# Reading side-chain swaps in a minibinder against an EF-hand domain-containing protein

The target is an EF-hand domain-containing protein.

Target sequence: MLLSQATKPAVSDLESSMLTIIQTFHQYSGQKSNLKKADLKELINNEMNNFIVENDTLDKLFADLDQNGDLEIDFKEFIALIAMVTSACNELFDHQTWTTED

Starting binder sequence: GERERLRRILKLLRLYAIVAALVARVAVRRLGGSPRARRAVERRALRELRRHVRDVSRANGVSRRTERRFMREALDAFLEHFN

Modelled complex:
């Protein structure tokens, strides 16, 4: 039975990372598909634990991220956060920035 | 209108400044957390943040007065959350 399965195309690392982002959002947003502030806090603390975010910083981050003012973060707003974090990491974490030469 | 457009741009710049501060704190920790590492990371992060604010301001055609306001607000947000 298991030996008869056709070989399926592997999901690339990049595609897998994208799926993980989507799955993580829904894990914390639940069936309503939006993140409340407490959900975002849990997501950051559990899934981005290198980022230690104080409550005051979280309040400001949430307020600026919530573009439509509905006090929830939809998927597009979450993706904007991911893009900003990734962009900032790319600027600060490239191998030249993190080498021991300076 | 224009006031609402500028407010949205400022919110996104502040959001980016806060994110940059959080990432910079991670970078300081990965470099060992010394005062020297902190100063080096801060200097680079502020340089990149200033560049970002200028690029966004120029792309949106804002006045020099508005660009100075955006710069002050973004730098204040970065320093508030980095320290």
């Amino acid at each position: 039975m298991l030996l008869s399965q056709a070989t399926k195309p592997a999901v690339s690392d990049l595609e897998s990372s994208m799926l993980t982002i989507i799955q993580t959002f829904h894990q914390y947003s639940g069936q309503k598909s939006n993140l409340k502030k407490a959900d975002l806090k849990e997501l950051i603390n559990n899934e981005m634990n290198n980022f230690i975010v104080e409550n005051d910083t979280l309040d400001k981050l949430f307020a600026d991220l919530d573009q439509n003012g509905d006090l929830e973060i939809d998927f597009k707003e979450f993706i904007a956060l991911i893009a900003m974090v990734t962009s900032a990491c790319n600027e600060l974490f490239d191998h030249q920035t993190w080498t021991t030469e300076d | 209108g224009e006031r609402e457009r500028l407010r949205r741009i400022l919110k996104l710049l502040r959001l980016y400044a806060i994110v940059a501060a959080l990432v910079a704190r991670v970078a300081v920790r990965r470099l060992g957390g010394s005062p020297r590492a902190r100063r080096a990371v801060e200097r680079r992060a502020l340089r990149e943040l200033r560049r970002h604010v200028r690029d966004v301001s120029r792309a949106n055609g804002v006045s020099r007065r508005t660009e100075r306001r955006f710069m002050r607000e973004a730098l204040d947000a970065f320093l508030e959350h980095f320290n």

Every structure and effect here is computed rather than measured, with each outcome drawn from a comparison of predicted interfaces.

## A to Q at position 27, V to I at position 62

Problem: The starting binder is our first reference. Its A27, in helix 1, rests against target F93 and W98, while its V62, in a loop, has no consistent target contact. Swapping both: good idea or bad idea for binding?

Solution: Bad idea; predicted binding drops sharply. The mutant cannot be placed reliably on the target. Glutamine may crowd the aromatic rings, but this pair alone cannot tell us which swap is responsible.

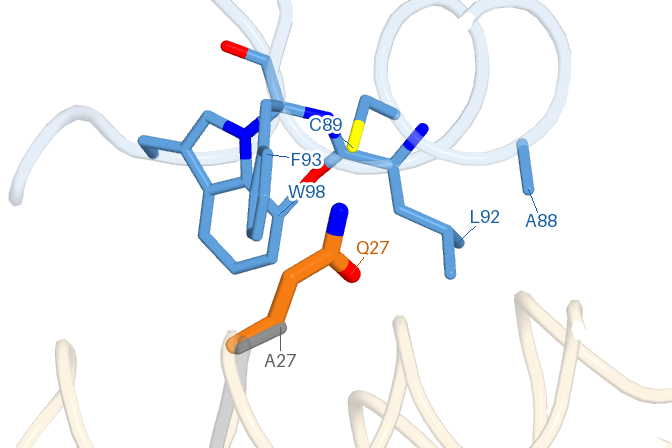
A to Q at position 27, overlaid on the reference pose, with the old side chain gray, the new one orange, and target A88, C89, L92, F93 and W98 blue. Here and below, any dashes link polar atoms that lie close in one sampled model; the text counts only contacts that most of the models share.

## Y to N at position 16, A to Y at position 27

Problem: In binder helix 1, Y16 lies against target M84, and A27 against target F93 and W98. Do these swaps leave affinity intact?

Solution: No, predicted affinity falls steeply, and no dependable bound arrangement emerges. Removing a ring beside target M84 could cost packing, and adding one beside F93 could cause crowding. Either or both may matter.

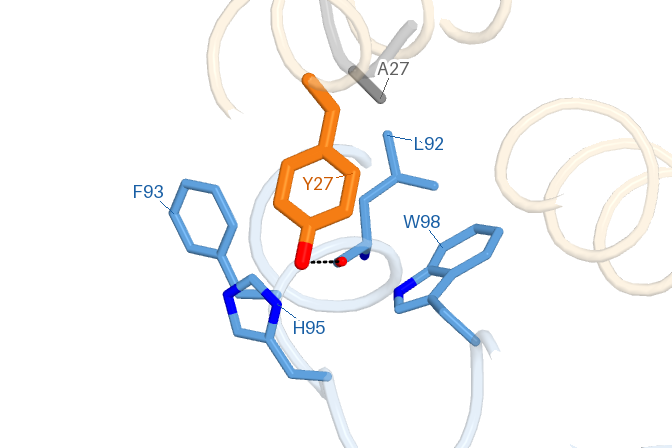
A to Y at position 27, with target L92, F93, H95 and W98.

## A to G at position 27, L to E at position 31

Problem: Binder A27 meets target F93 and W98, and binder L31, a helical turn along, also meets W98. Identify the impact of these swaps on binding strength.

Solution: Predicted binding strength decreases greatly, leaving the binder's placement uncertain. Glycine can loosen a helix, and glutamate puts a charge where leucine offered a nonpolar surface. Both are plausible causes, and we cannot separate them.

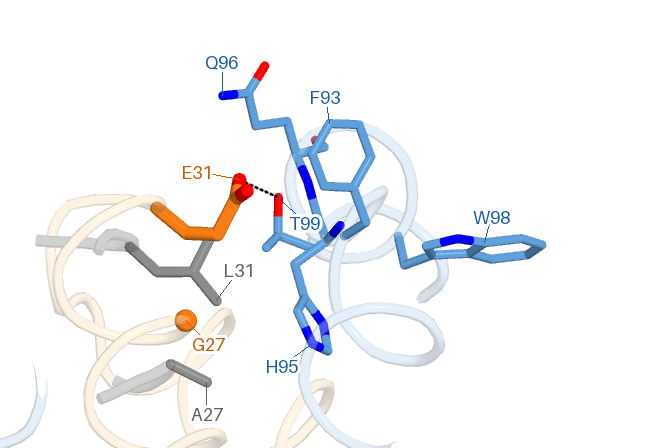
A to G at position 27 and L to E at position 31, with target F93, H95, Q96, W98 and T99.

## A to Q at position 27

Problem: Now take just binder A27, whose methyl group touches target F93 and W98. Is glutamine by itself a good idea or a bad one?

Solution: A bad one; modelled binding is far weaker, again without a trustworthy pose. This swap does the damage without any change at binder position 62. A long polar side chain probably fits poorly against those rings.

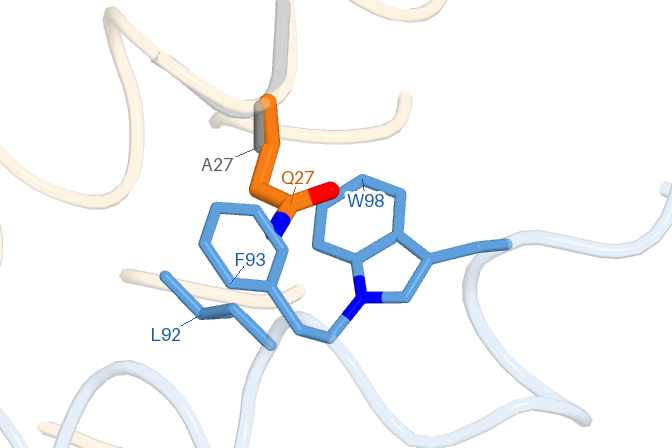
A to Q at position 27, overlaid on the reference pose, with target L92, F93 and W98.

## V to L at position 26, E to K at position 48

Problem: Binder V26, in helix 1, contacts target N50, F51 and F93. Binder E48, in helix 2, sits against target E91, another negative charge. Does affinity survive these swaps intact?

Solution: No, predicted affinity drops. L26 keeps the same target partners, and K48 still touches target E91. Removing a like-charge pairing sounds helpful, so the contacts do not explain the loss. The starting binder remains the reference.

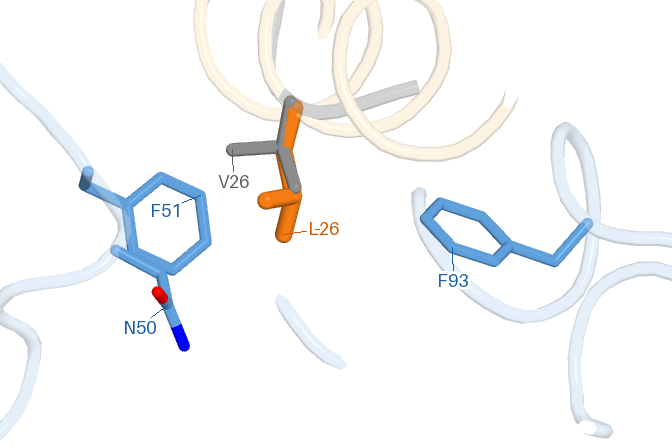
V to L at position 26, with target N50, F51 and F93.

## A to L at position 20

Problem: Binder A20, in helix 1, only grazes target A88 and L92. What does leucine do to binding strength?

Solution: Predicted binding strength increases greatly. L20 settles against both target residues, although binder L22 loses contact with target V53. The longer nonpolar side chain probably fills space that alanine leaves open. This mutant becomes the reference.

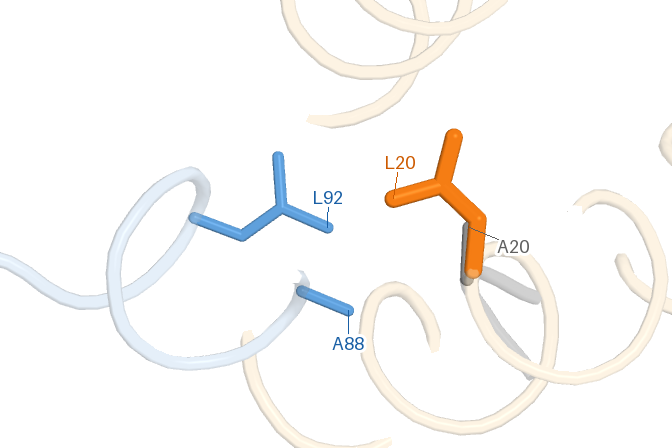
A to L at position 20, with target A88 and L92.

## L to S at position 12

Problem: Binder L12, in helix 1, leans on Q67 in a target loop. So, serine here: good idea or bad idea?

Solution: Neither, really. Predicted binding holds steady. S12 just brushes target Q67 and M84, and binder L22 regains target V53. Leucine's contact with a polar loop residue seems dispensable, but the reference stays as it is.

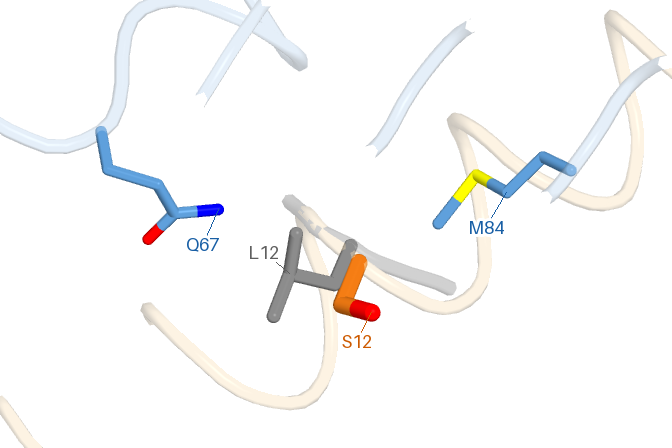
L to S at position 12, with target Q67 and M84.

## V to W at position 19

Problem: Binder V19, midway along helix 1, nestles against target M84 and V85. Does tryptophan leave affinity intact?

Solution: No, computed affinity plunges. With no reliable pose, there are no new contacts to read. The likely explanation is size: a hydrophobic site that accommodates valine need not have room for two fused rings.

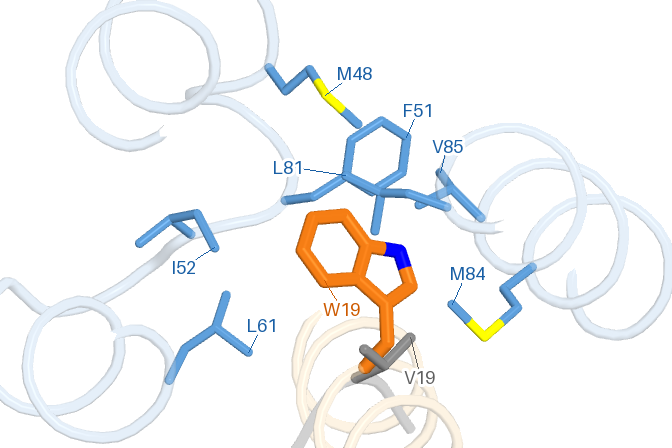
V to W at position 19, with target residues including F51, L61, L81, M84 and V85.

## K to R at position 11

Problem: Binder K11, in helix 1, hydrogen-bonds to the backbone of target A63 and D66 and lies against D64. Identify the impact of arginine on binding strength.

Solution: Predicted binding strength is essentially unaffected. R11 stays against target D64 but loses the hydrogen bonds, while binder L22 picks up target V53. Those bonds may contribute little, or their loss may be offset. The reference keeps lysine.

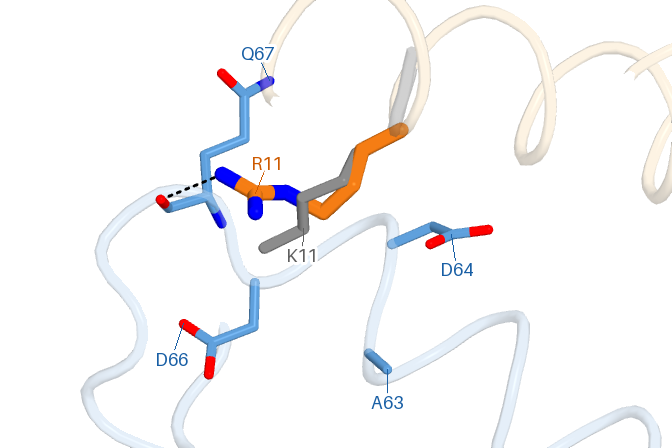
K to R at position 11, with target A63, D64, D66 and Q67.

## L to S at position 12, A to G at position 17

Problem: Binder L12 touches target Q67, while A17, in the same binder helix, has no lasting target contact. Is shrinking both a good idea or a bad one?

Solution: A good one; predicted affinity rises, and both swaps enter the reference. S12 skims target Q67 and M84, and G17 still has no regular partner. Elsewhere, binder Y16 gains a hydrogen bond to target S87, and binder L22 meets target V53.

Since serine alone is neutral, the gain points to glycine, by itself or together with serine. Perhaps it lets the helix settle differently.

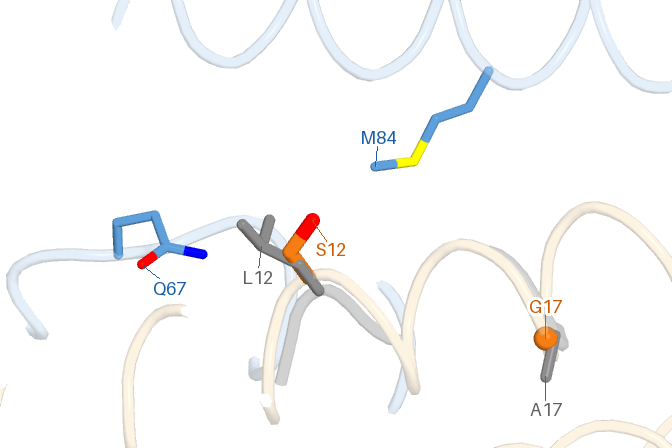
L to S at position 12 and A to G at position 17, with target Q67 and M84.

## R to L at position 8, R to V at position 30

Problem: Toward opposite ends of binder helix 1, R8 hardly reaches target Q67, and R30 lies along target F93. Is affinity intact after these swaps?

Solution: No, it is predicted to drop. L8 remains marginal, V30 has no stable target contact, and binder Y16 loses its hydrogen bond to target S87. Valine may be too short to reach F93, though neither swap is tested alone.

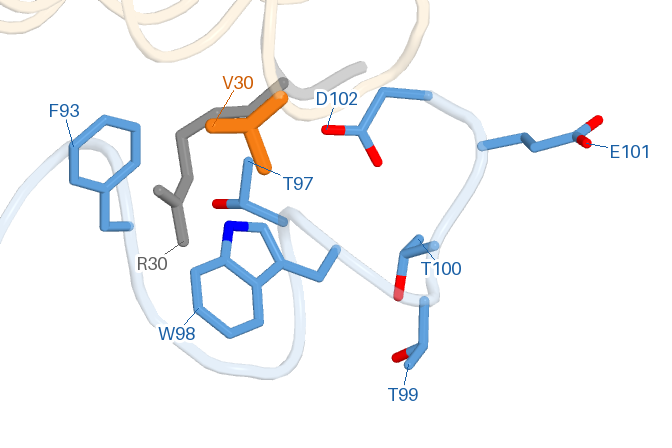
R to V at position 30, with target F93 and T97 through D102.

## A to Y at position 27

Problem: In the present reference, binder A27 touches target F93. How does tyrosine alone affect binding strength?

Solution: Modelled binding strength decreases. Y27 reaches target L92 as well as F93, but binder Y16 loses its hydrogen bond to target S87, and binder R44 its salt bridge to target E91. The ring may nudge the binder out of position, consistent with glutamine's poor showing here.

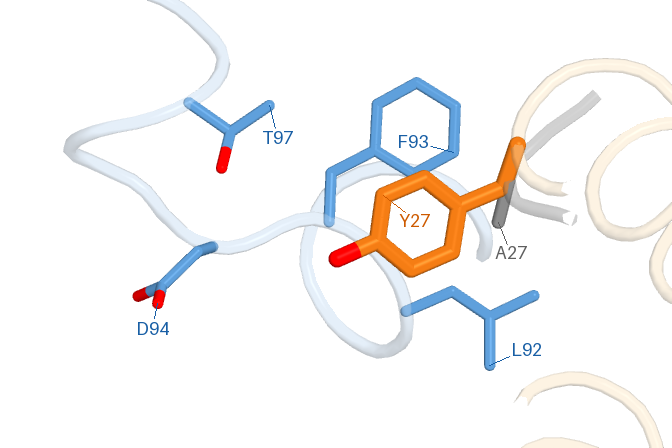
A to Y at position 27, with target L92, F93, D94 and T97.

## S to T at position 57

Problem: Binder S57, in helix 2, has no persistent contact with the target. Threonine here: good idea or bad idea?

Solution: Neither; computed binding stays about level. The new threonine does not engage the target either, so its extra methyl group probably has little to act on. The swap is not carried forward.

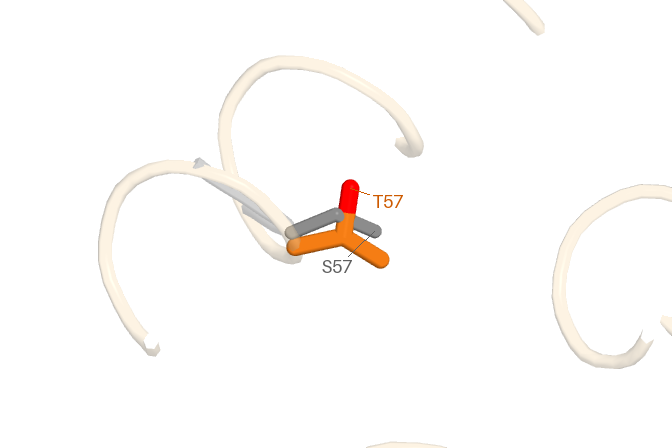
S to T at binder position 57, with no target residue near enough to draw.

## R to K at position 44

Problem: Binder R44, in helix 2, forms a salt bridge with target E91, hydrogen-bonds to its backbone and touches target L92. Does lysine preserve affinity?

Solution: Yes, predicted affinity is about the same. K44 retains only the L92 contact, while binder R30 trades target F93 for contact with T97 and a salt bridge to E101. The new interactions may compensate for the old. The reference keeps arginine.

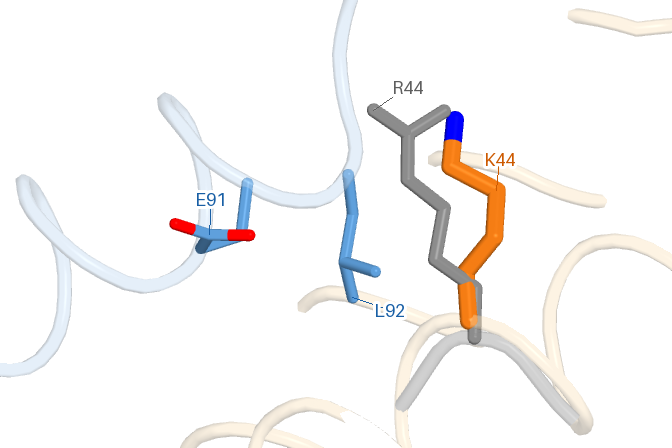
R to K at position 44, with target E91 and L92.

## L to F at position 15

Problem: Binder L15, in helix 1, sits among target L61, L65 and M84. Identify the impact of phenylalanine on binding strength.

Solution: Predicted binding strength decreases sharply. F15 keeps those partners and adds target L81, and binder R30 gains target T97. However, binder K11 loses its hydrogen bond to target D66, and binder R14 and L22 lose their packing against target D64 and V53, respectively. The rigid ring may wedge the helix away from its other partners.

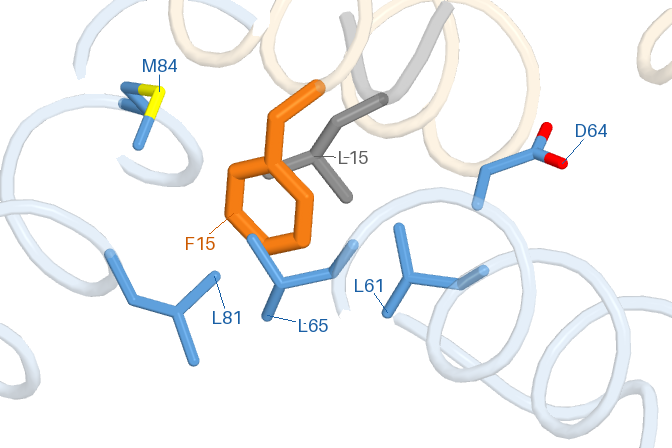
L to F at position 15, with target L61, D64, L65, L81 and M84.

## L to S at position 20

Problem: Binder L20 presses against target A88 in the current reference. What about serine, good idea or bad?

Solution: Bad idea; expected binding weakens. S20 scarcely reaches target A88 and L92, much like the original alanine. Both small residues fare worse than leucine, suggesting that this patch rewards nonpolar reach.

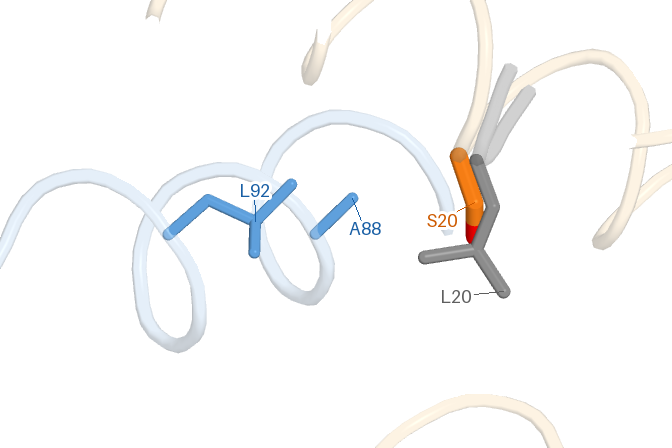
L to S at position 20, with target A88 and L92.

## L to A at position 15

Problem: Return to binder L15 and its target neighbours L61, L65 and M84. Does alanine leave affinity intact?

Solution: No, predicted affinity actually increases. A15 contacts target D64 and M84, and binder Y16 now rests against target S87 instead of hydrogen-bonding to it. Alanine beats leucine, which beats phenylalanine, so less bulk probably lets the helix seat more comfortably. This mutant becomes the reference.

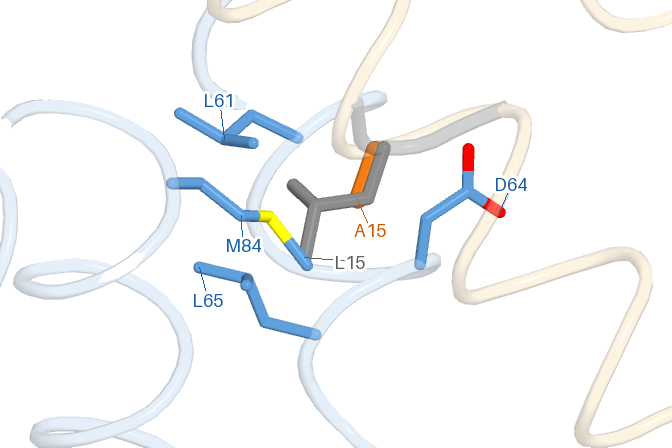
L to A at position 15, with target L61, D64, L65 and M84.

## What does this target want from a binder?

The best design carries L to S at position 12, L to A at position 15, A to G at position 17 and A to L at position 20. It is predicted to bind far better than the starting binder, with a confidently modelled interface.

Final binder sequence: GERERLRRILKSLRAYGIVLALVARVAVRRLGGSPRARRAVERRALRELRRHVRDVSRANGVSRRTERRFMREALDAFLEHFN

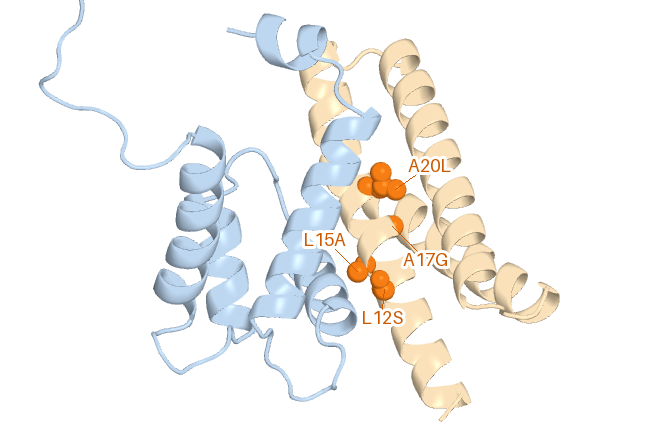
The whole final complex, with the target pale blue, the binder pale orange and the side chains that differ from the start as orange spheres.

The predictions favor a helix with a closely fitted nonpolar face. Binder I18 and L22 meet target K60, L61 and V53, and binder Y16 and V19 cover target M84, V85 and S87. Further along, binder L20, V23, V26 and A27 engage the patch formed by target F51, A88, C89, L92 and F93.

Polar contacts border this face. Binder R14, R25 and E80 form salt bridges with target D64, E54 and K60, respectively, though no mutant tests them. Binder K11 and R44 each tolerate the other positive side chain.

Above all, the predictions favor matching size to site: leucine at binder position 20, alanine at 15 and 27, and valine at 19. Glycine at 17 helps in the company of serine at 12. They disfavor phenylalanine at 15, tryptophan at 19, glutamine or tyrosine at 27, and small residues at 20. The case for keeping binder Y16, V26, R30, L31 and E48 is less certain, because each changes only alongside another swap.